Designing a minibinder against a SnoaL-like protein

Our starting design is a helical minibinder of 87 residues, set against a SnoaL-like domain-containing protein from Actinomycetes.

Target: MDAASVMEWVGRYERAWRDDDVTAVERLFTPEAHYLRSPYEPPLVGWQAIRDFWSDDTPFTMRAEPVAVAWPVAVVRAEVRYGGDEPQEYRDLWVLRFADDGRVEHFEEWAYWPGRGYTASSPGAADPTTDEG

Starting binder: SSEEARELIKKQSEEMDELRLKAKAILKELKAEKDPEKVEKLMKELEEIKKQMEEHPAFEVFEGPHGFRLLKKIKELQREREAAAAQ

A model of the two together, with the target as the first chain:
């Protein structure tokens, strides 16, 4: 399995997410897959938990590229943008581990976005003008 | 203890997921609801859930861009209703 195979999986992920096709979860993830939305929150485990999280119909754009592939592990860099009255963007690193059948058994997000400081993990926490006590 | 810390994290994650799911369910309901009194009730519930999410002890640790996307959707809806009420 090579970078092209990883990116084919990423394309299926993006298409399912864009279409709000939660039924695709069983084709993308193994039955007991661990889905880490962040390095600190406990993983979602299994298809139903992932489907519940995926239910979102907000339009977005995404660009993705492979950073490293050492089968069965891969790292993908993604950039996601939401438009509208409350725009949002974030950059993401996905750490993926594939099962032998080409589905993902471990999906781990490392996301970063404007407004978070490197040493503070939350909006507003590092602003010296708002928290001088 | 480390067992107490694991149980706290699990409880906090379950609390946040419950709030996230309730908010999503209300947002879906609001898309179809036309009765002004029911819409007002749903909006008040949604505002309370948003406040509970933002004030939750684990908010800053657990929320990634997906949780922030949900909060922005609620804020957009609140702004739309305020603009309509100003007519």

Every structure and every change in binding here is a computer prediction, with nothing measured in the lab.

The binder rests on the target through its first and third helices and the loop leading into the third. From the first helix, Asp17 and Arg20 form salt bridges with the target's Arg37 and Glu41. In the loop, Val61 and Phe62 lie against the target's Tyr40. The third helix sets Pro65, His66 and Phe68 among aromatic side chains, then offers lysines and an arginine to the target's acidic loops. Each variant is built on the current lead, the best design so far, and compared with it.

1. Do E63Q and G64N disrupt the binder's association with the target? No, association is predicted to be much stronger. Both lie in the binder's loop. Glu63 has a backbone hydrogen bond to the target's Arg116, whereas Gln63 rests on its Trp113. Gly64 only grazes that tryptophan, but Asn64 lies against the target's Arg37 and hydrogen-bonds to its Glu41. A neutral amide plausibly suits a spot beside opposite charges, though the two mutations share the credit. This variant becomes the current lead.

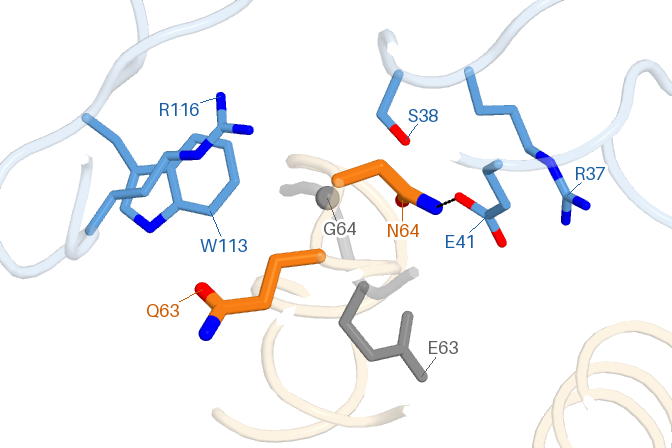
E63Q and G64N near the target's Arg37, Glu41, Trp113 and Arg116, with old side chains gray, new ones orange and target residues blue. Each close-up shows one of several predicted models, with close polar atoms joined by dashes; the description keeps to bonds found in a majority of the models.

2. Does the N64D, H66I variant enhance binding? No, predicted binding falls. Asp64 still meets the target's Arg37, but puts a negative charge beside its Glu41, where the amide makes a hydrogen bond. At the start of the third helix, Ile66 touches the target's Tyr35, Arg37 and Phe53, without histidine's hydrogen bond to Glu109. The pose shifts, and charge repulsion may be part of the cost. We keep the lead.

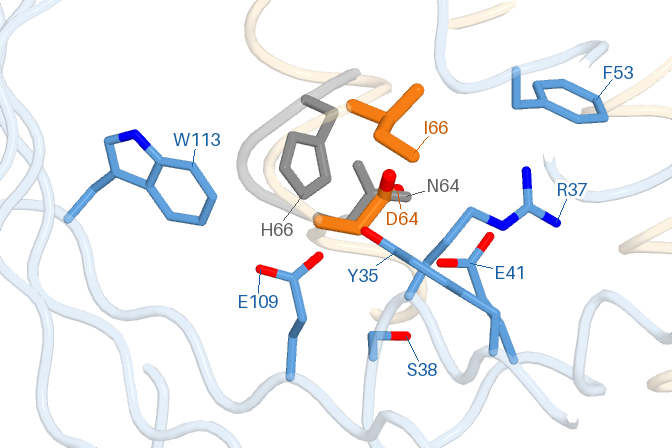
N64D and H66I with the target's Tyr35, Arg37, Glu41, Phe53 and Glu109.

3. If we introduce N64G and H66Q, should we expect the binder to improve? No, expect a steep decline. Restoring glycine removes the contacts with the target's Arg37 and Glu41, and the binder's Gln63 comes off Trp113. Gln66 exchanges histidine's hydrogen bond to the target's Glu109 for bonds to Tyr82 and Tyr90. Since position 66 finds new partners while position 64 finds almost none, losing the asparagine is a plausible cause. Neither mutation is kept.

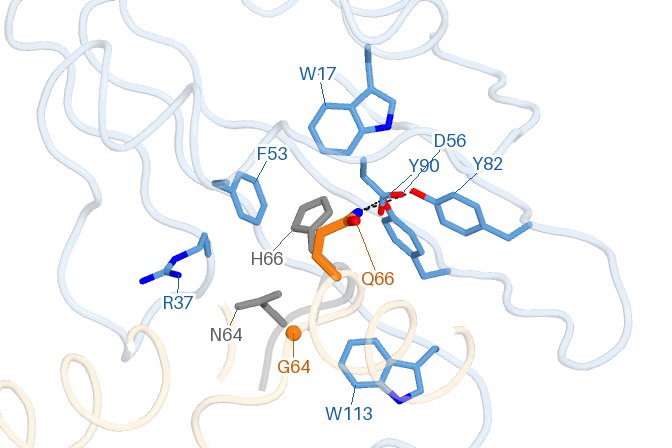
N64G and H66Q with the target's Trp17, Arg37, Phe53, Tyr82 and Tyr90.

4. Is binding preserved in the D17N, N64L variant? No, it is predicted to be greatly reduced. The model cannot place this binder reliably, so we can reason only from chemistry. Asn17 lacks the charge for a salt bridge with the target's Arg37, and leucine's side chain cannot hydrogen-bond to its Glu41. The lead stands.

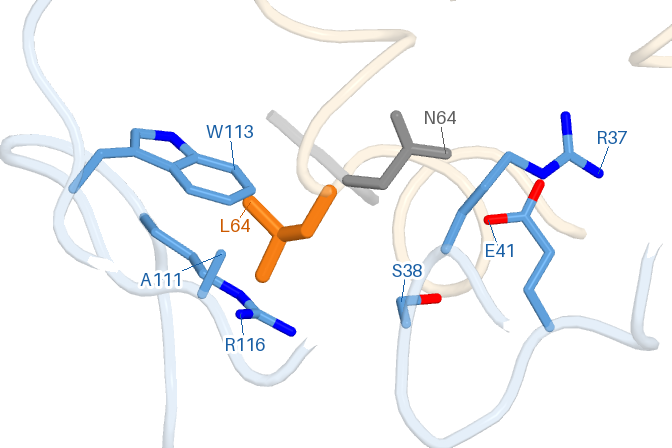
N64L near the target's Arg37, Glu41 and Trp113, with the variant laid onto the earlier design's pose.

5. Is the Q63D, E80P variant going to bind worse? Yes, far worse in the prediction. Asp63 touches the target's Trp113 just as glutamine does. Pro80 removes a negative charge near the target's Asp85, but proline lacks the backbone hydrogen that a helix needs and may distort the third one. The pose moves, and the binder's Arg69 and Lys73 lose hydrogen bonds to the target's Gln88 and Thr58. We cannot say which mutation is responsible, and both are dropped.

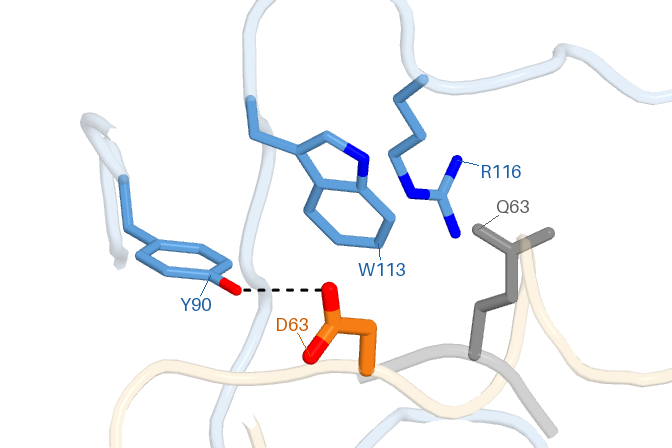
Q63D with the target's Tyr90, Trp113 and Arg116.

6. Do L21E and K73R disrupt association? Yes, severe disruption is predicted. Leu21, on the first helix, lies against the target's Asp52, while glutamate hardly reaches it and carries the same charge. On the third helix, Arg73 keeps lysine's hydrogen bond to the target's Thr58 but loses the salt bridge to Asp56. Conserving a charge does not guarantee conserving its pairing. The lead is unchanged.

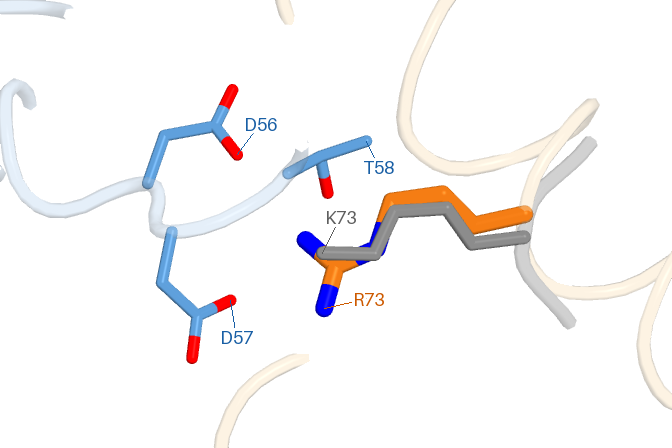
K73R with the target's Asp56, Asp57 and Thr58.

7. Does the L21K, K73T variant enhance binding? No, the model has it binding more weakly. Lys21 finds no lasting partner, despite the target's acidic Asp52 beside the leucine it replaces. Thr73 is short and neutral, so it gives up the bridge to the target's Asp56 and only brushes Thr58. The binder shifts, and its Pro65 leaves the target's Trp113. Either lost contact could underlie the move, and we keep neither mutation.

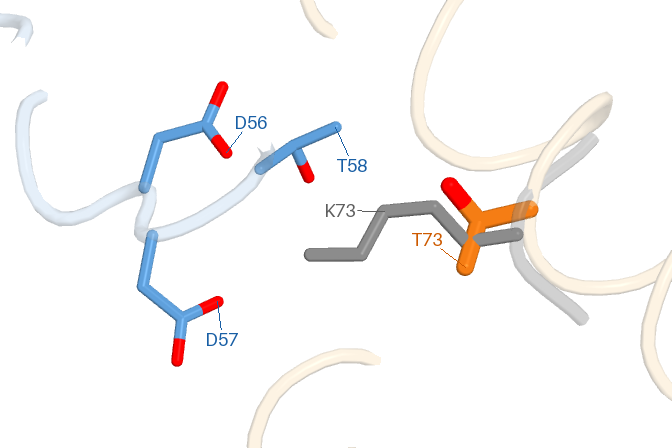
K73T with the target's Asp56, Asp57 and Thr58.

8. With N64E and K73R, should we expect improvement? No, expect a large drop. Glu64 lies against the target's Arg37 and Phe53 but loses the hydrogen bond to Glu41. Arg73 again misses the bridge to the target's Asp56, and the binder's Phe62 comes away from Tyr40 and Pro42. As with aspartate, an acid at position 64 seems a poor substitute for the amide, although it has company here too. The lead stays.

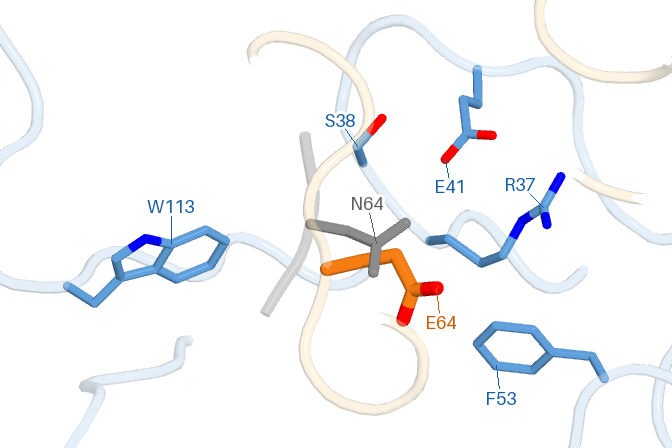
N64E with the target's Arg37, Glu41 and Phe53.

9. Is binding preserved with D17Q and G67L? No, the prediction is weaker. Gln17 scarcely meets the target's Arg37, where aspartate forms a salt bridge. Position 67, in the third helix, has no consistent target contact as either glycine or leucine. Both neutral replacements for Asp17 have now appeared in weaker variants, suggesting that its bridge is worth the nearby repulsion from the target's Glu41. We pass over this variant.

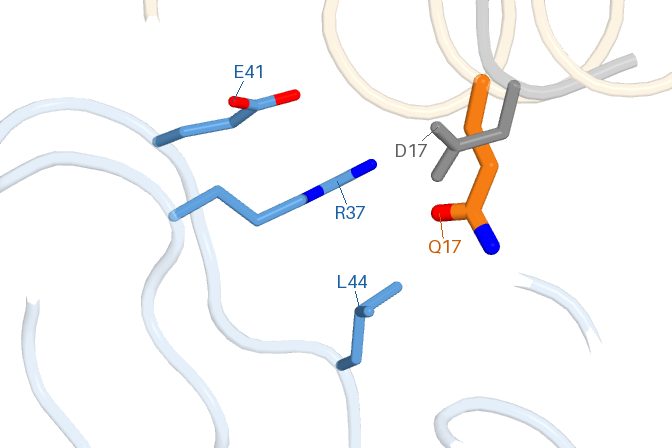
D17Q with the target's Arg37, Glu41 and Leu44.

10. Is the L21K, H66I variant going to bind worse? Yes, it is computed to be much worse. Lys21 again fails to replace leucine's contact with the target's Asp52. Ile66 stays on the target's Phe53 and reaches Asp56, but has no hydrogen bond to Glu109. The binder's Pro65 and Arg69 also lose backbone bonds to the target's Gln88. Charged residues seem ill suited to position 21, though none is tested alone. The lead holds.

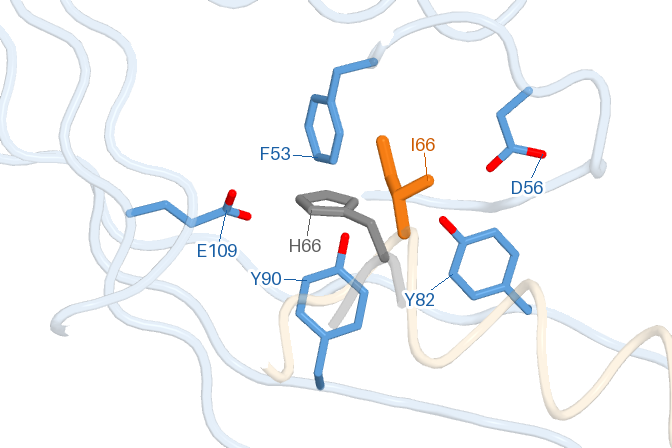
H66I with the target's Phe53, Asp56 and Glu109.

11. Do R69K and E80M disrupt association? Yes, the predicted disruption is large. Arg69, on the third helix, lies along the target's Tyr82 and Gln88 and bonds to the backbone of Glu86. Lys69 still touches Tyr82 but turns toward the target's Trp17 and its loop from Asp56 to Thr58, while Met80 has no stable contact. The whole binder shifts, so arginine's broad head group may help set the pose. Both mutations are discarded.

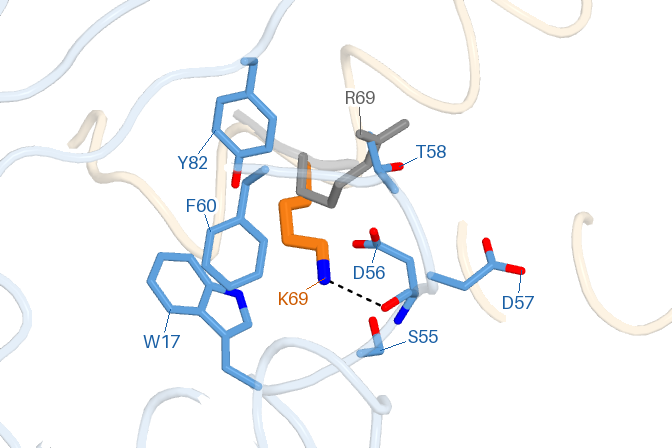
R69K with the target's Trp17, Asp56, Asp57, Thr58 and Tyr82, with the old binder laid onto the new pose.

12. Does the S13G, F68W variant enhance binding? No, predicted binding is about the same. Gly13, in the first helix, gives up most of serine's contact with the target's Pro42. Trp68 meets the target's Gln88 and Trp113 just as phenylalanine does. The larger ring appears to be tolerated without finding new partners, although opposing effects could cancel. We stay with the lead.

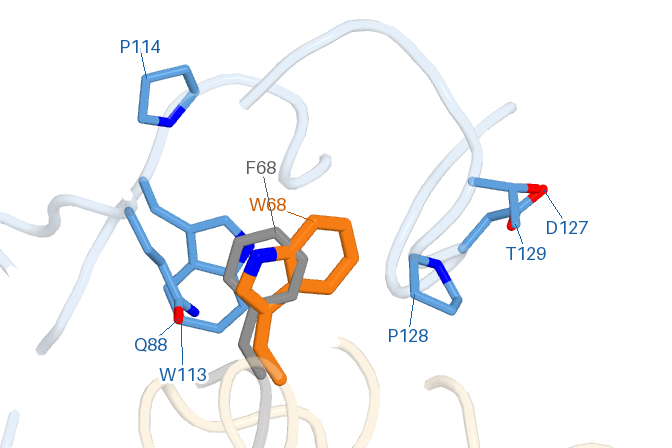
F68W with the target's Gln88 and Trp113.

13. If we introduce H66Q and F68H, should we expect improvement? Yes, an improvement is expected. Gln66 leaves the target's Glu109 and lies against Arg37 and Phe53, while His68 keeps Trp113 and releases Gln88. The binder settles differently, bringing its Asp17, Leu21 and Lys24 onto the target's Phe53. That packing may help, but similar contacts appear in the weaker second variant, so they cannot be the whole explanation. H66Q also appears in the much weaker third variant, which lacks Asn64, so context seems to matter. Both mutations join the current lead.

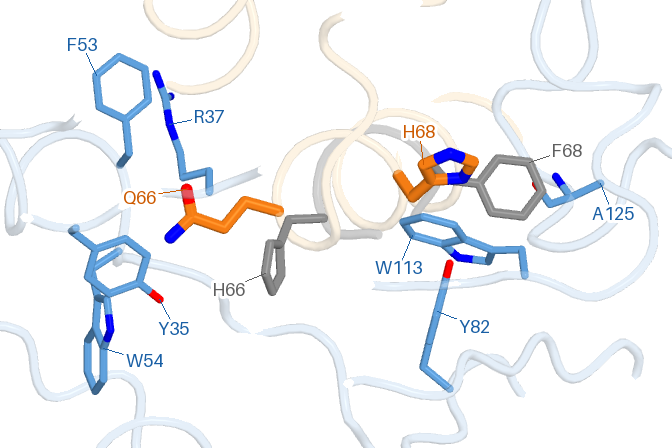
H66Q and F68H with the target's Arg37, Phe53 and Trp113.

14. Is binding preserved in the P36D, K72I variant? Yes, it is essentially preserved in the model. Position 36, on the second helix, stays clear of the target. Ile72 loses lysine's hydrogen bond to the backbone of the target's Glu86, but keeps Tyr82 and adds Gln88. The binder's Lys75 picks up a salt bridge with Glu86, which may compensate. With no gain, the lead remains.

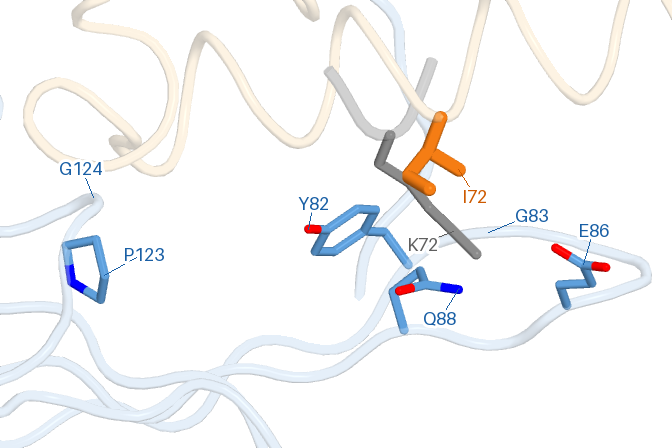
K72I with the target's Tyr82, Glu86 and Gln88.

15. Is the E18A, K72I variant going to bind worse? No, it is predicted to bind about equally. Position 18, on the first helix, has no persistent target contact before or after. Ile72 again rests on the target's Tyr82 and Gln88, and the binder's Lys75 again pairs with Glu86. The repeat suggests that position 72 can do without its charge. Neither mutation is adopted.

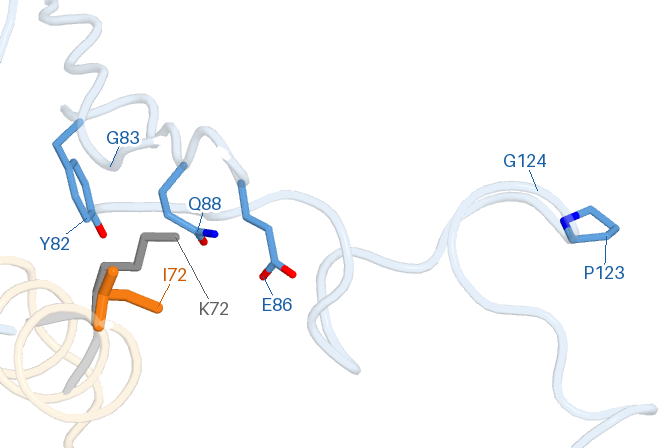
K72I with the target's Tyr82, Glu86 and Gln88.

16. Do Q63K and R79W disrupt association? Yes, the model predicts a major loss. In the current lead, Gln63 only skims the target's Ser38, whereas Lys63 reaches its Trp113. Trp79, late in the third helix, loses arginine's salt bridge to the target's Glu86 and finds no replacement. The pose shifts, taking the binder's Asp17 and Leu21 off the target's Phe53. The lost bridge is a likely contributor, but the lysine may matter too. The lead is retained.

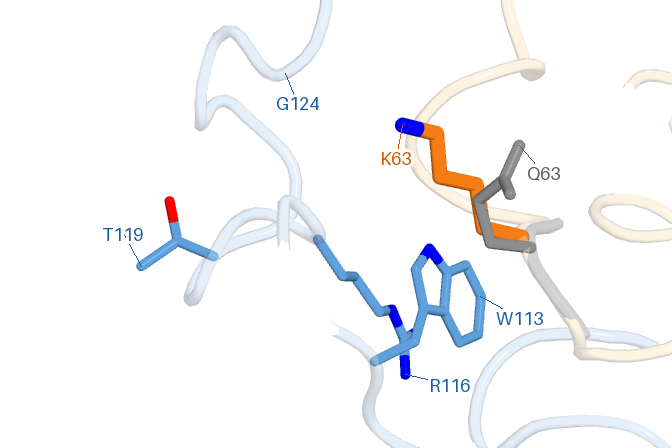
Q63K with the target's Trp113 and Arg116.

The best design overall is the thirteenth variant, carrying E63Q, G64N, H66Q and F68H. It is predicted to bind far better than the starting design, with a confidently modelled interface.

Final binder: SSEEARELIKKQSEEMDELRLKAKAILKELKAEKDPEKVEKLMKELEEIKKQMEEHPAFEVFQNPQGHRLLKKIKELQREREAAAAQ

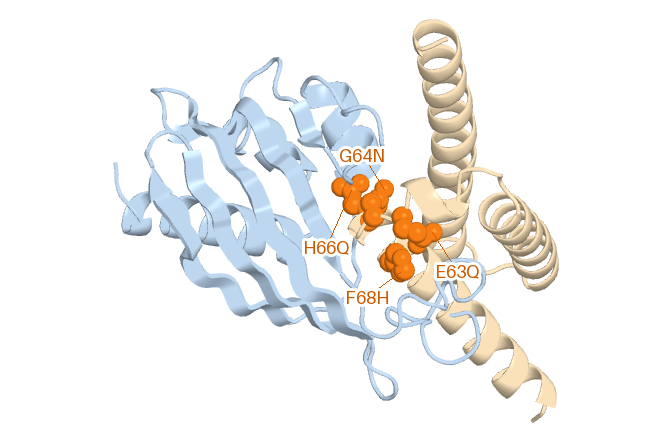
The final complex, with the target pale blue, the binder pale orange and side chains that differ from the start as orange spheres.

What, then, does this target want? Because the mutations come in pairs, each preference is an inference. The predictions most consistently favor asparagine at binder position 64, lying against the target's Arg37 and hydrogen-bonding to Glu41, with neutral glutamine at 63. Around it, they favor Val61 and Phe62 on the target's Tyr40, Pro65 against its Tyr90 and Trp113, and the pairing of Gln66 on Phe53 with His68 on Trp113. Leu21 supplies nonpolar packing on the target's Asp52 and Phe53.

The predictions also favor keeping specific charges: Asp17 for the target's Arg37, Arg69 and Lys73 for its acidic loop at Asp56 and Asp57, and Arg79 for its Glu86. Positions 18, 36 and 72 look more forgiving. They argue against an acid, glycine or leucine at 64, a charge at 21 or 63, isoleucine at 66 and proline late in the third helix, and against treating lysine and arginine as interchangeable at 69 or 73.